The target is an AraC family ligand binding domain-containing protein.

Target sequence: MNDLTMLPRHLTVVLDEDVLSVPARPEASTGRLETQMFLASGADGENTAMKAHYGAGVWSQWHSHPLGQILYILSGVCRVQREGGGVFYARAGDVVWLAPDETHRHGADEGGPMSYLSIQGVLGGEHALWAGQRCGTSRGAGPS

Starting antibody Fv, with VH and VL each numbered sequentially: VH: EVQLVESGGGLVQPGGSLRLSCAASGFTRDRITISWVRQAPGKGLEWVSVITLLGQKLYADSVKGRFTISRHNSKNTLYLQMNSLRAEDTAVYYCARIGKDDTVWGQGTTVTVSS VL: DIVMTQSPSFLSASVGDRVTITCRASQGLYDFLAWYQQKPGKAPKLLIYAASSLQSGVPSRFSGSGSGTEFTLTISSLQPEDFATYYCQQLYDPYKMTFGQGTKLEIK

Co-folded model of the target and the binder:
Amino acid sequence: MNDLTMLPRHLTVVLDEDVLSVPARPEASTGRLETQMFLASGADGENTAMKAHYGAGVWSQWHSHPLGQILYILSGVCRVQREGGGVFYARAGDVVWLAPDETHRHGADEGGPMSYLSIQGVLGGEHALWAGQRCGTSRGAGPS
Amino acid sequence: EVQLVESGGGLVQPGGSLRLSCAASGFTRDRITISWVRQAPGKGLEWVSVITLLGQKLYADSVKGRFTISRHNSKNTLYLQMNSLRAEDTAVYYCARIGKDDTVWGQGTTVTVSS
Amino acid sequence: DIVMTQSPSFLSASVGDRVTITCRASQGLYDFLAWYQQKPGKAPKLLIYAASSLQSGVPSRFSGSGSGTEFTLTISSLQPEDFATYYCQQLYDPYKMTFGQGTKLEIK
Repeated sequence: MNDLTMLPRHLTVVLDEDVLSVPARPEASTGRLETQMFLASGADGENTAMKAHYGAGVWSQWHSHPLGQILYILSGVCRVQREGGGVFYARAGDVVWLAPDETHRHGADEGGPMSYLSIQGVLGGEHALWAGQRCGTSRGAGPS
Repeated sequence: EVQLVESGGGLVQPGGSLRLSCAASGFTRDRITISWVRQAPGKGLEWVSVITLLGQKLYADSVKGRFTISRHNSKNTLYLQMNSLRAEDTAVYYCARIGKDDTVWGQGTTVTVSS
Repeated sequence: DIVMTQSPSFLSASVGDRVTITCRASQGLYDFLAWYQQKPGKAPKLLIYAASSLQSGVPSRFSGSGSGTEFTLTISSLQPEDFATYYCQQLYDPYKMTFGQGTKLEIK
């Protein structure tokens, strides 16, 4: 029927108050992480947009984005780290760019919660590739 | 002030069809999440279906394949198309807008499935 | 699927009583739980969201507590208008609204 989600074809306003906050899967983080999906798509080349809300000191698990990811920090202090690299910090008003296929994690600083807006593109029907997401499938793990 | 009004309920024979409407007012946008919840006489609340603000449609196992939720593209109206109705579908049907911190309910419309 | 178990199913009480209704979830919900009141012939009315946050216009004699798998609705001094059926609802998976079976509160 209507299985493929695509972005709206016309100007669309999505109000924060209309977007439910959904707890992330437990394997996606080290603690409480909630997301609000503002724009979703399964169509290659389209952007997705979501807010993420991290409890103090909580990290996402390691993951990557096939077309990269932009983070705009809304509140708190964000910690971000690419695989093999050091930790960088961003605060409200700062922007983080994560390159295509770059394995990374991000989270809240120990001092308090953190929220960001993220924008990431779709490729191969996916905007993100999570190591934990693939571990639970019945068909064996694919490449990260 | 957001308001929801259900309509389209009535008496229908088993195997018949009926379409319920949920008219929303007080919204200036069409991207909201609406659920249908029903309550059989003397029974509790049972979730039936949802259409999310992202267009995803979900159904309770008891109605999958028989009910279809949809959205009128031009207006603040959502529909529940009910086919192959059974006696156990007899209930008051409510629509509810589900937001970040609140849920707004309509007053319900009664569906009776009886010979 | 998340299963919500509510107790007691039936409660008889007098005006002025303190009453407690309990709701247990089959998995942790953090604080994603709501309480509703429903009177015969009426739509459910939201009382408590986020386990303990009082909805606007709801009297302060209603309170919610709990997190994780166990939650409680308390009415501190029962009033005549409080005789109704009460439902808990998990909001952890908000698209599949799952309700407890209800607690009918009647005048003794």

Nothing here was measured in an assay: the structures and all effects on binding are model predictions.

## Round 1

For binding to the target, VH Arg97→His + VL Tyr30→Asn is predicted to be highly detrimental. In the starting design, which serves as the reference, VH Arg97 forms a salt bridge with target Asp18 and a hydrogen bond to the backbone of target Glu17. VL Tyr30 rests against target Pro23 and Arg32.

The variant cannot be placed reliably, so its contacts are unknown. A shorter, mostly neutral histidine probably cannot keep the salt bridge, and asparagine offers less packing surface than tyrosine. Either edit could be responsible.

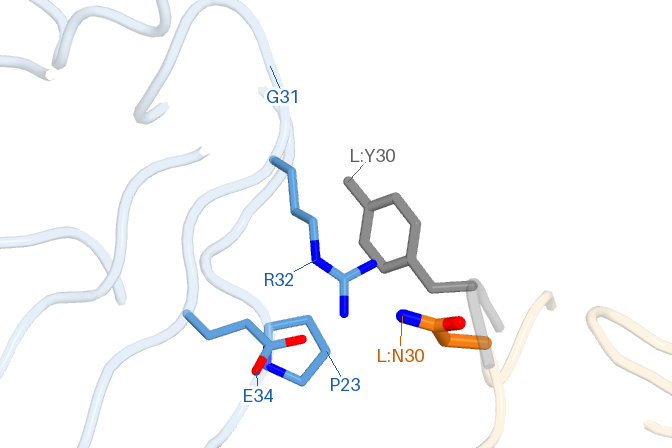
VL Tyr30→Asn, with the old side chain in gray, the new one in orange, and target Pro23, Gly31, Arg32 and Glu34 in blue. Dashes in these pictures mark polar contacts in a single prediction; the text counts only contacts that most of the models share.

## Round 2

VH Arg29→His + VH Leu53→Phe is likely a major setback. In the reference, VH Arg29 lies against target Leu15 and pairs with the acidic Glu17 and Asp18, while VH Leu53 touches target Val19. No dependable complex emerges for the variant. Losing a positive charge beside those acids is a plausible cause, though the bulkier ring may also fit poorly.

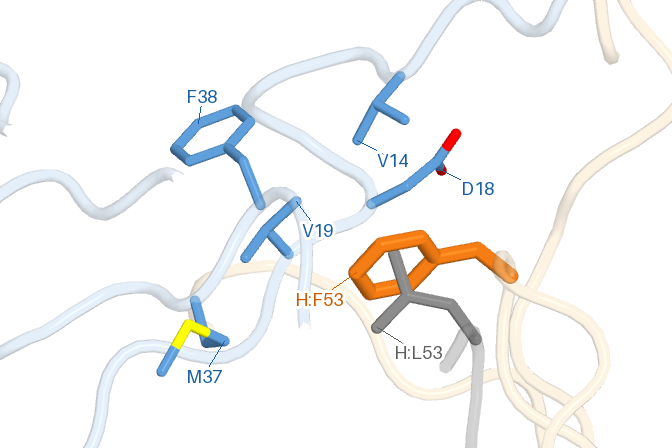
VH Leu53→Phe beside target Val14, Asp18, Val19, Met37 and Phe38.

## Round 3

Carrying VH Arg29→Tyr + VH Leu53→Met, the binder is severely impaired in predicted binding relative to the reference. It also shifts on the target. VH Tyr29 lies against target Pro8, Thr12 and Val14, with the arginine's salt bridges gone, and VH Met53 meets target Met37 and Phe38 instead of Val19.

New backbone hydrogen bonds appear, including one from VH Thr28 to target Val13. However, VH Leu54 leaves target Met37 and Leu39, and VH Arg97 loses its hydrogen bond to target Glu17. The new contacts apparently do not make up for the old ones.

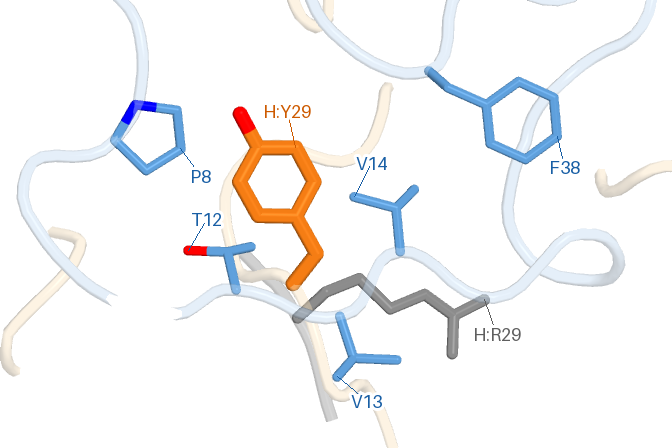
VH Arg29→Tyr near target Pro8, Thr12 and Val14, with the old binder laid onto the new pose.

## Round 4

Swap in VH Leu53→Ile + VL Pro94→Ile and the design is expected to bind much more weakly. In the reference, VH Leu53 contacts target Val19, and VL Pro94 sits against target Leu20 and Val22. The variant's placement is uncertain. Both edits stay hydrophobic, so the trouble may be shape: isoleucine branches close to the backbone and lacks the ring with which proline restrains a loop.

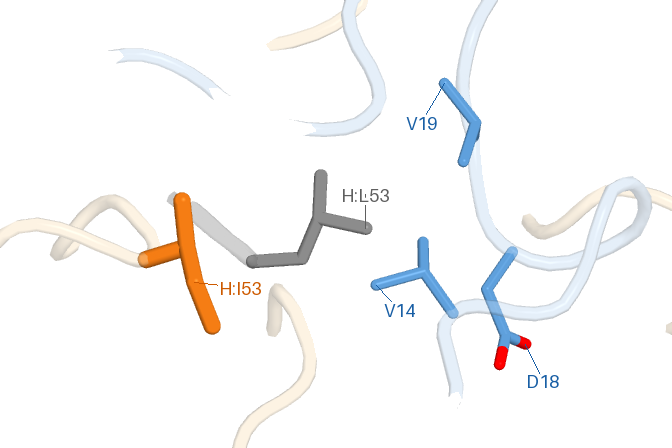
VH Leu53→Ile near target Val14, Asp18 and Val19, with the variant laid onto the reference pose.

## Round 5

Modelled binding under VH Arg97→His + VL Phe32→Asn is greatly impaired. The edits remove the arginine that holds target Glu17 and Asp18, along with a CDR-L1 ring that covers target Pro23 and Glu34. There is no trustworthy structure to inspect. The histidine shared with round 1 is a suspect, but neither round tests it alone.

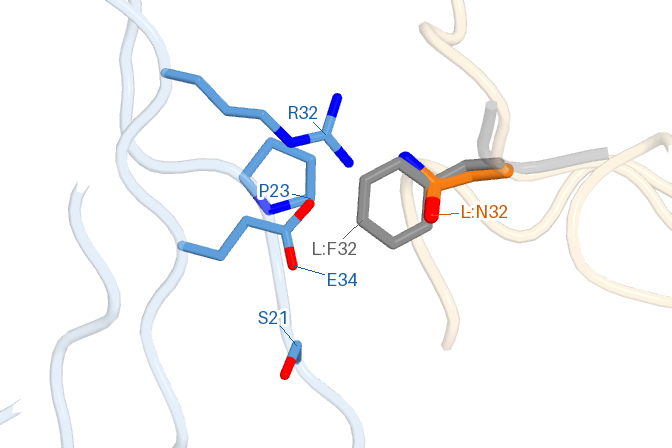
VL Phe32→Asn beside target Ser21, Pro23, Arg32 and Glu34.

## Round 6

For binding to the target, VH Gly99→Arg + VL Lys96→Arg is predicted to be roughly neutral. VH Gly99 only grazes target Glu17 and Leu20, whereas the arginine forms salt bridges with target Glu17 and Asp18. VL position 96 has no lasting contact with either side chain in place.

Elsewhere, VL Tyr95 gains target Val22, but VH Leu54 loses target Leu39 and VH Arg97 loses its hydrogen bond to target Glu17. The gains and losses may simply cancel. The starting design remains the reference.

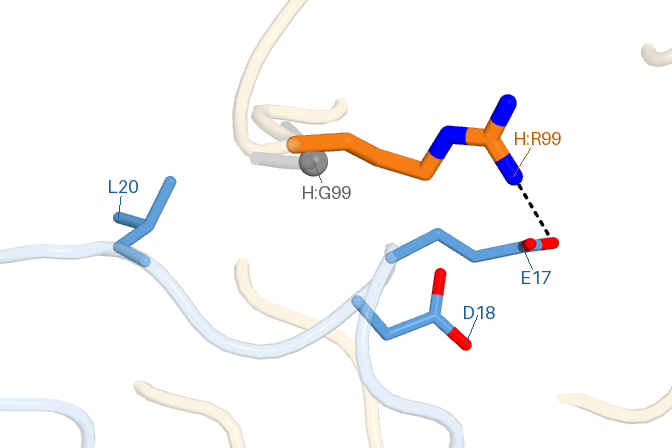
VH Gly99→Arg beside target Glu17, Asp18 and Leu20.

## Round 7

VH Ile98→Val + VL Tyr92→Leu is likely an improvement. Both smaller side chains keep their partners: target Leu20 for VH Val98 and target Pro23 for VL Leu92. The new packing appears in CDR-H1, where VH Arg29 and Ile32 settle against target Asp18, and VH Arg31 against target Val14.

Trimming the CDR3 side chains may let the binder seat more closely, although neither edit can be credited alone. This variant becomes the reference.

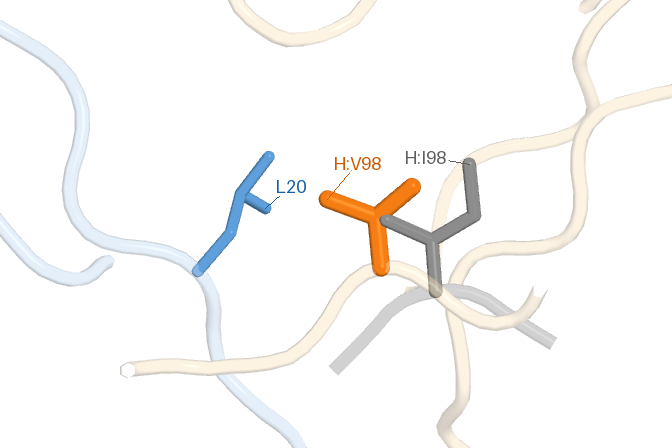
VH Ile98→Val beside target Leu20.

## Round 8

Carrying VH Phe27→Trp + VL Pro94→Thr, the binder is predicted to bind far less well than the new reference. There, VH Phe27 makes no persistent contact, while VL Pro94 lies along target Leu20, Val22 and Pro23. The model cannot position the variant with confidence. A polar, less constrained threonine may suit that hydrophobic stretch poorly, or the tryptophan may disturb CDR-H1.

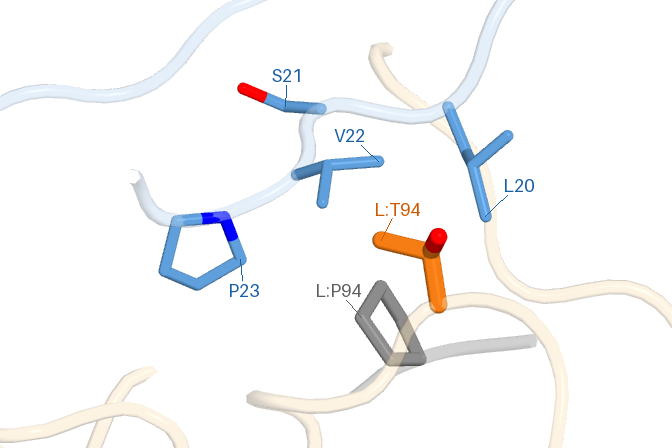
VL Pro94→Thr near target Leu20, Ser21, Val22 and Pro23, with the variant laid onto the reference pose.

## Round 9

Swap in VH Asp30→Ser + VL Asp31→Gln and the predicted result is a far weaker binder. In the reference, VH Asp30 has no steady partner on the target, but VL Asp31 forms a salt bridge with target Arg32. Neutral glutamine cannot preserve that charge pairing. This is the simplest explanation, though without a reliable pose it remains an inference.

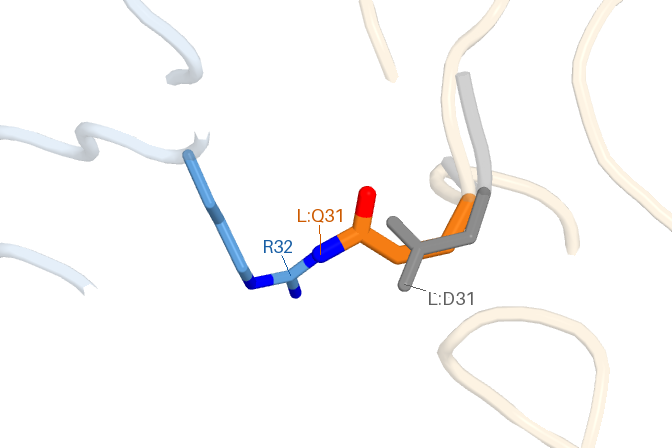
VL Asp31→Gln near target Arg32, with the variant laid onto the reference pose.

## Round 10

Computed binding under VH Leu54→Val + VL Leu91→Phe is sharply impaired. In the reference, VH Leu54 reaches target Leu4, Met37 and Ala40, and VL Leu91 just brushes target Pro23. The variant's binding mode is unresolved. Valine may be too short for its hydrophobic patch, or phenylalanine may crowd CDR-L3.

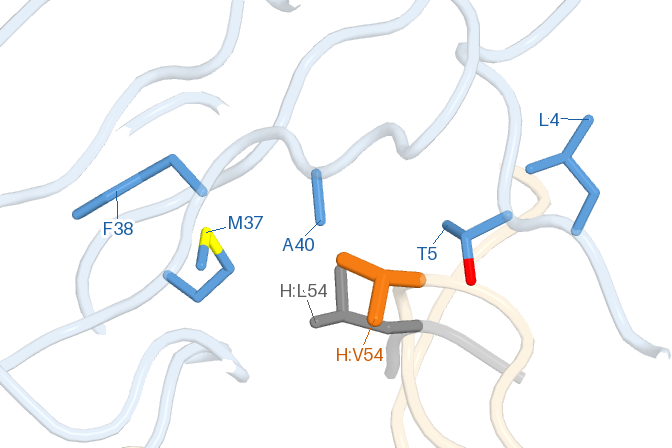
VH Leu54→Val beside target Leu4, Thr5, Met37, Phe38 and Ala40.

## Round 11

For binding to the target, VH Phe27→Ile + VL Pro94→Thr is predicted to be strongly detrimental. As in round 8, the proline against target Leu20, Val22 and Pro23 is gone, and no convincing complex forms. Every variant lacking VL Pro94 fares badly, which suggests that it matters. A structural role for VH Phe27 is also possible, despite its lack of steady target contact.

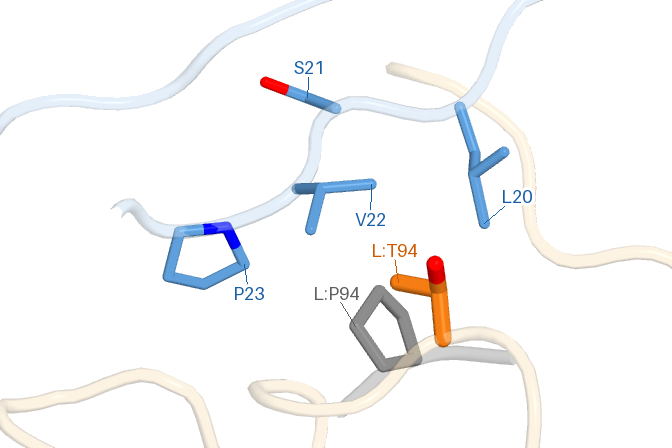
VL Pro94→Thr beside target Leu20 through Pro23, with this variant superimposed on the reference pose.

## Round 12

VH Leu54→Phe + VH Lys57→Ile is likely an improvement. Where VH Leu54 touches target Leu4, Met37 and Ala40, the phenylalanine spreads over target Met37, Phe38, Leu39 and Ala40. VH Lys100 also gains a backbone-to-backbone hydrogen bond with target Val19.

A broad ring plausibly suits this nonpolar surface, consistent with the poor showing of the valine variant in round 10. VH position 57 has no stable target contact before or after, so contacts cannot explain any part it plays. Both edits join the reference.

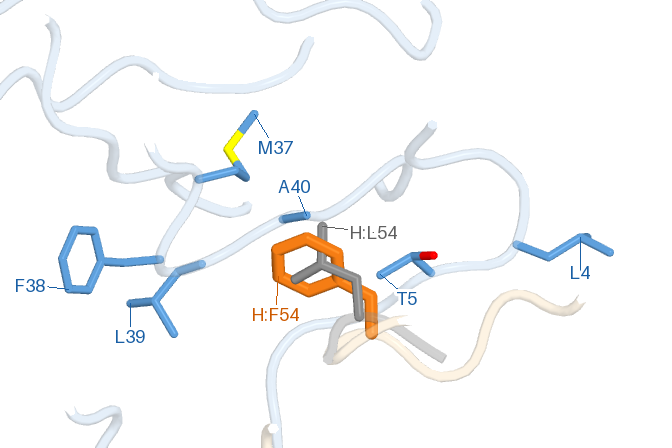
VH Leu54→Phe beside target Leu4, Thr5 and Met37 through Ala40.

## Round 13

Carrying VH Arg31→Gln + VH Leu53→Asn, the binder is improved in predicted binding relative to the reference. VH Asn53 keeps the contact with target Val19 and adds a hydrogen bond to the backbone of target Met37. VH Gln31 still touches target Thr12 and Val14 but gives up Pro8.

VH Arg29 regains target Leu15, and VH Arg97 recovers its hydrogen bond to target Glu17. In exchange, VH Phe54 loses target Leu39, and VH Lys100 loses its bond to target Val19 and its contact with target Gln36.

The asparagine may help by satisfying a target backbone group, which the hydrophobic side chains tried here cannot do, but its effect is not isolated. Both edits are carried forward.

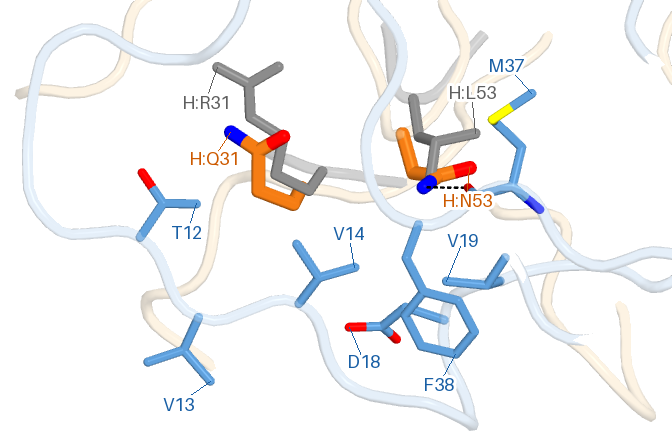
VH Arg31→Gln + VH Leu53→Asn near target Thr12, Val14, Val19 and Met37.

## Round 14

Swap in VH Arg97→Gly + VL Asp31→Val and the design is expected to end up a much weaker binder. Neither new residue can keep the reference's salt bridges, from VH Arg97 to target Asp18 and from VL Asp31 to target Arg32. The variant has no well-defined pose. Lost charge pairing is the probable cause, in line with rounds 1, 5 and 9.

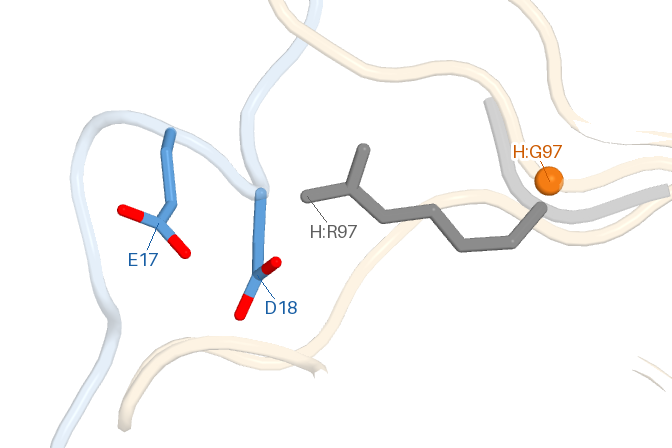
VH Arg97→Gly near target Glu17 and Asp18, with the variant laid onto the reference pose.

## The final design and what the target wants

The best design comes from round 13 and is predicted to bind far better than the start. It carries VH Arg31→Gln + VH Leu53→Asn + VH Leu54→Phe + VH Lys57→Ile + VH Ile98→Val + VL Tyr92→Leu.

Final sequence: VH: EVQLVESGGGLVQPGGSLRLSCAASGFTRDQITISWVRQAPGKGLEWVSVITNFGQILYADSVKGRFTISRHNSKNTLYLQMNSLRAEDTAVYYCARVGKDDTVWGQGTTVTVSS VL: DIVMTQSPSFLSASVGDRVTITCRASQGLYDFLAWYQQKPGKAPKLLIYAASSLQSGVPSRFSGSGSGTEFTLTISSLQPEDFATYYCQQLLDPYKMTFGQGTKLEIK

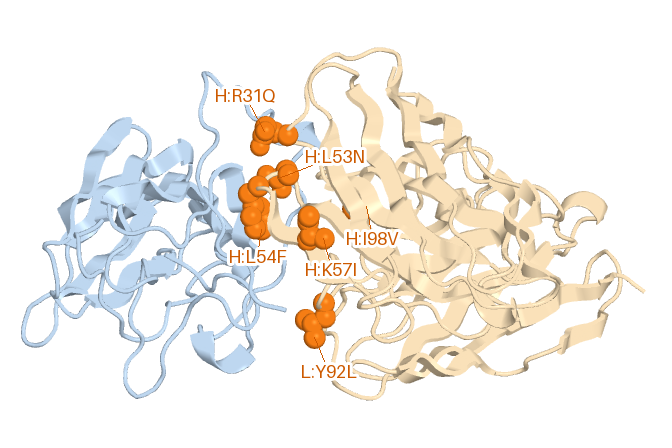
The whole final complex, with the target in pale blue, the binder in pale orange and the side chains that differ from the start as orange spheres.

The predictions favor positive side chains against the target's acidic Asp16, Glu17 and Asp18, supplied by VH Arg29, Arg97 and Lys100, and a negative VL Asp31 opposite target Arg32. Along target Leu20, Val22 and Pro23, they favor modest aliphatic side chains at VH 98 and VL 92, alongside VL Pro94 and the aromatic VL Phe32 and Tyr95. Near target Met37 and Ala40, they favor a small hydrogen-bonding residue at VH 53 and an aromatic ring at VH 54.

All edits come in pairs, so these preferences for single positions are inferences. With that caveat, the predictions argue against neutralizing VH Arg29, VH Arg97 or VL Asp31, replacing VL Pro94, or shrinking VH 54. They also suggest that another arginine aimed at the acidic patch brings no clear gain.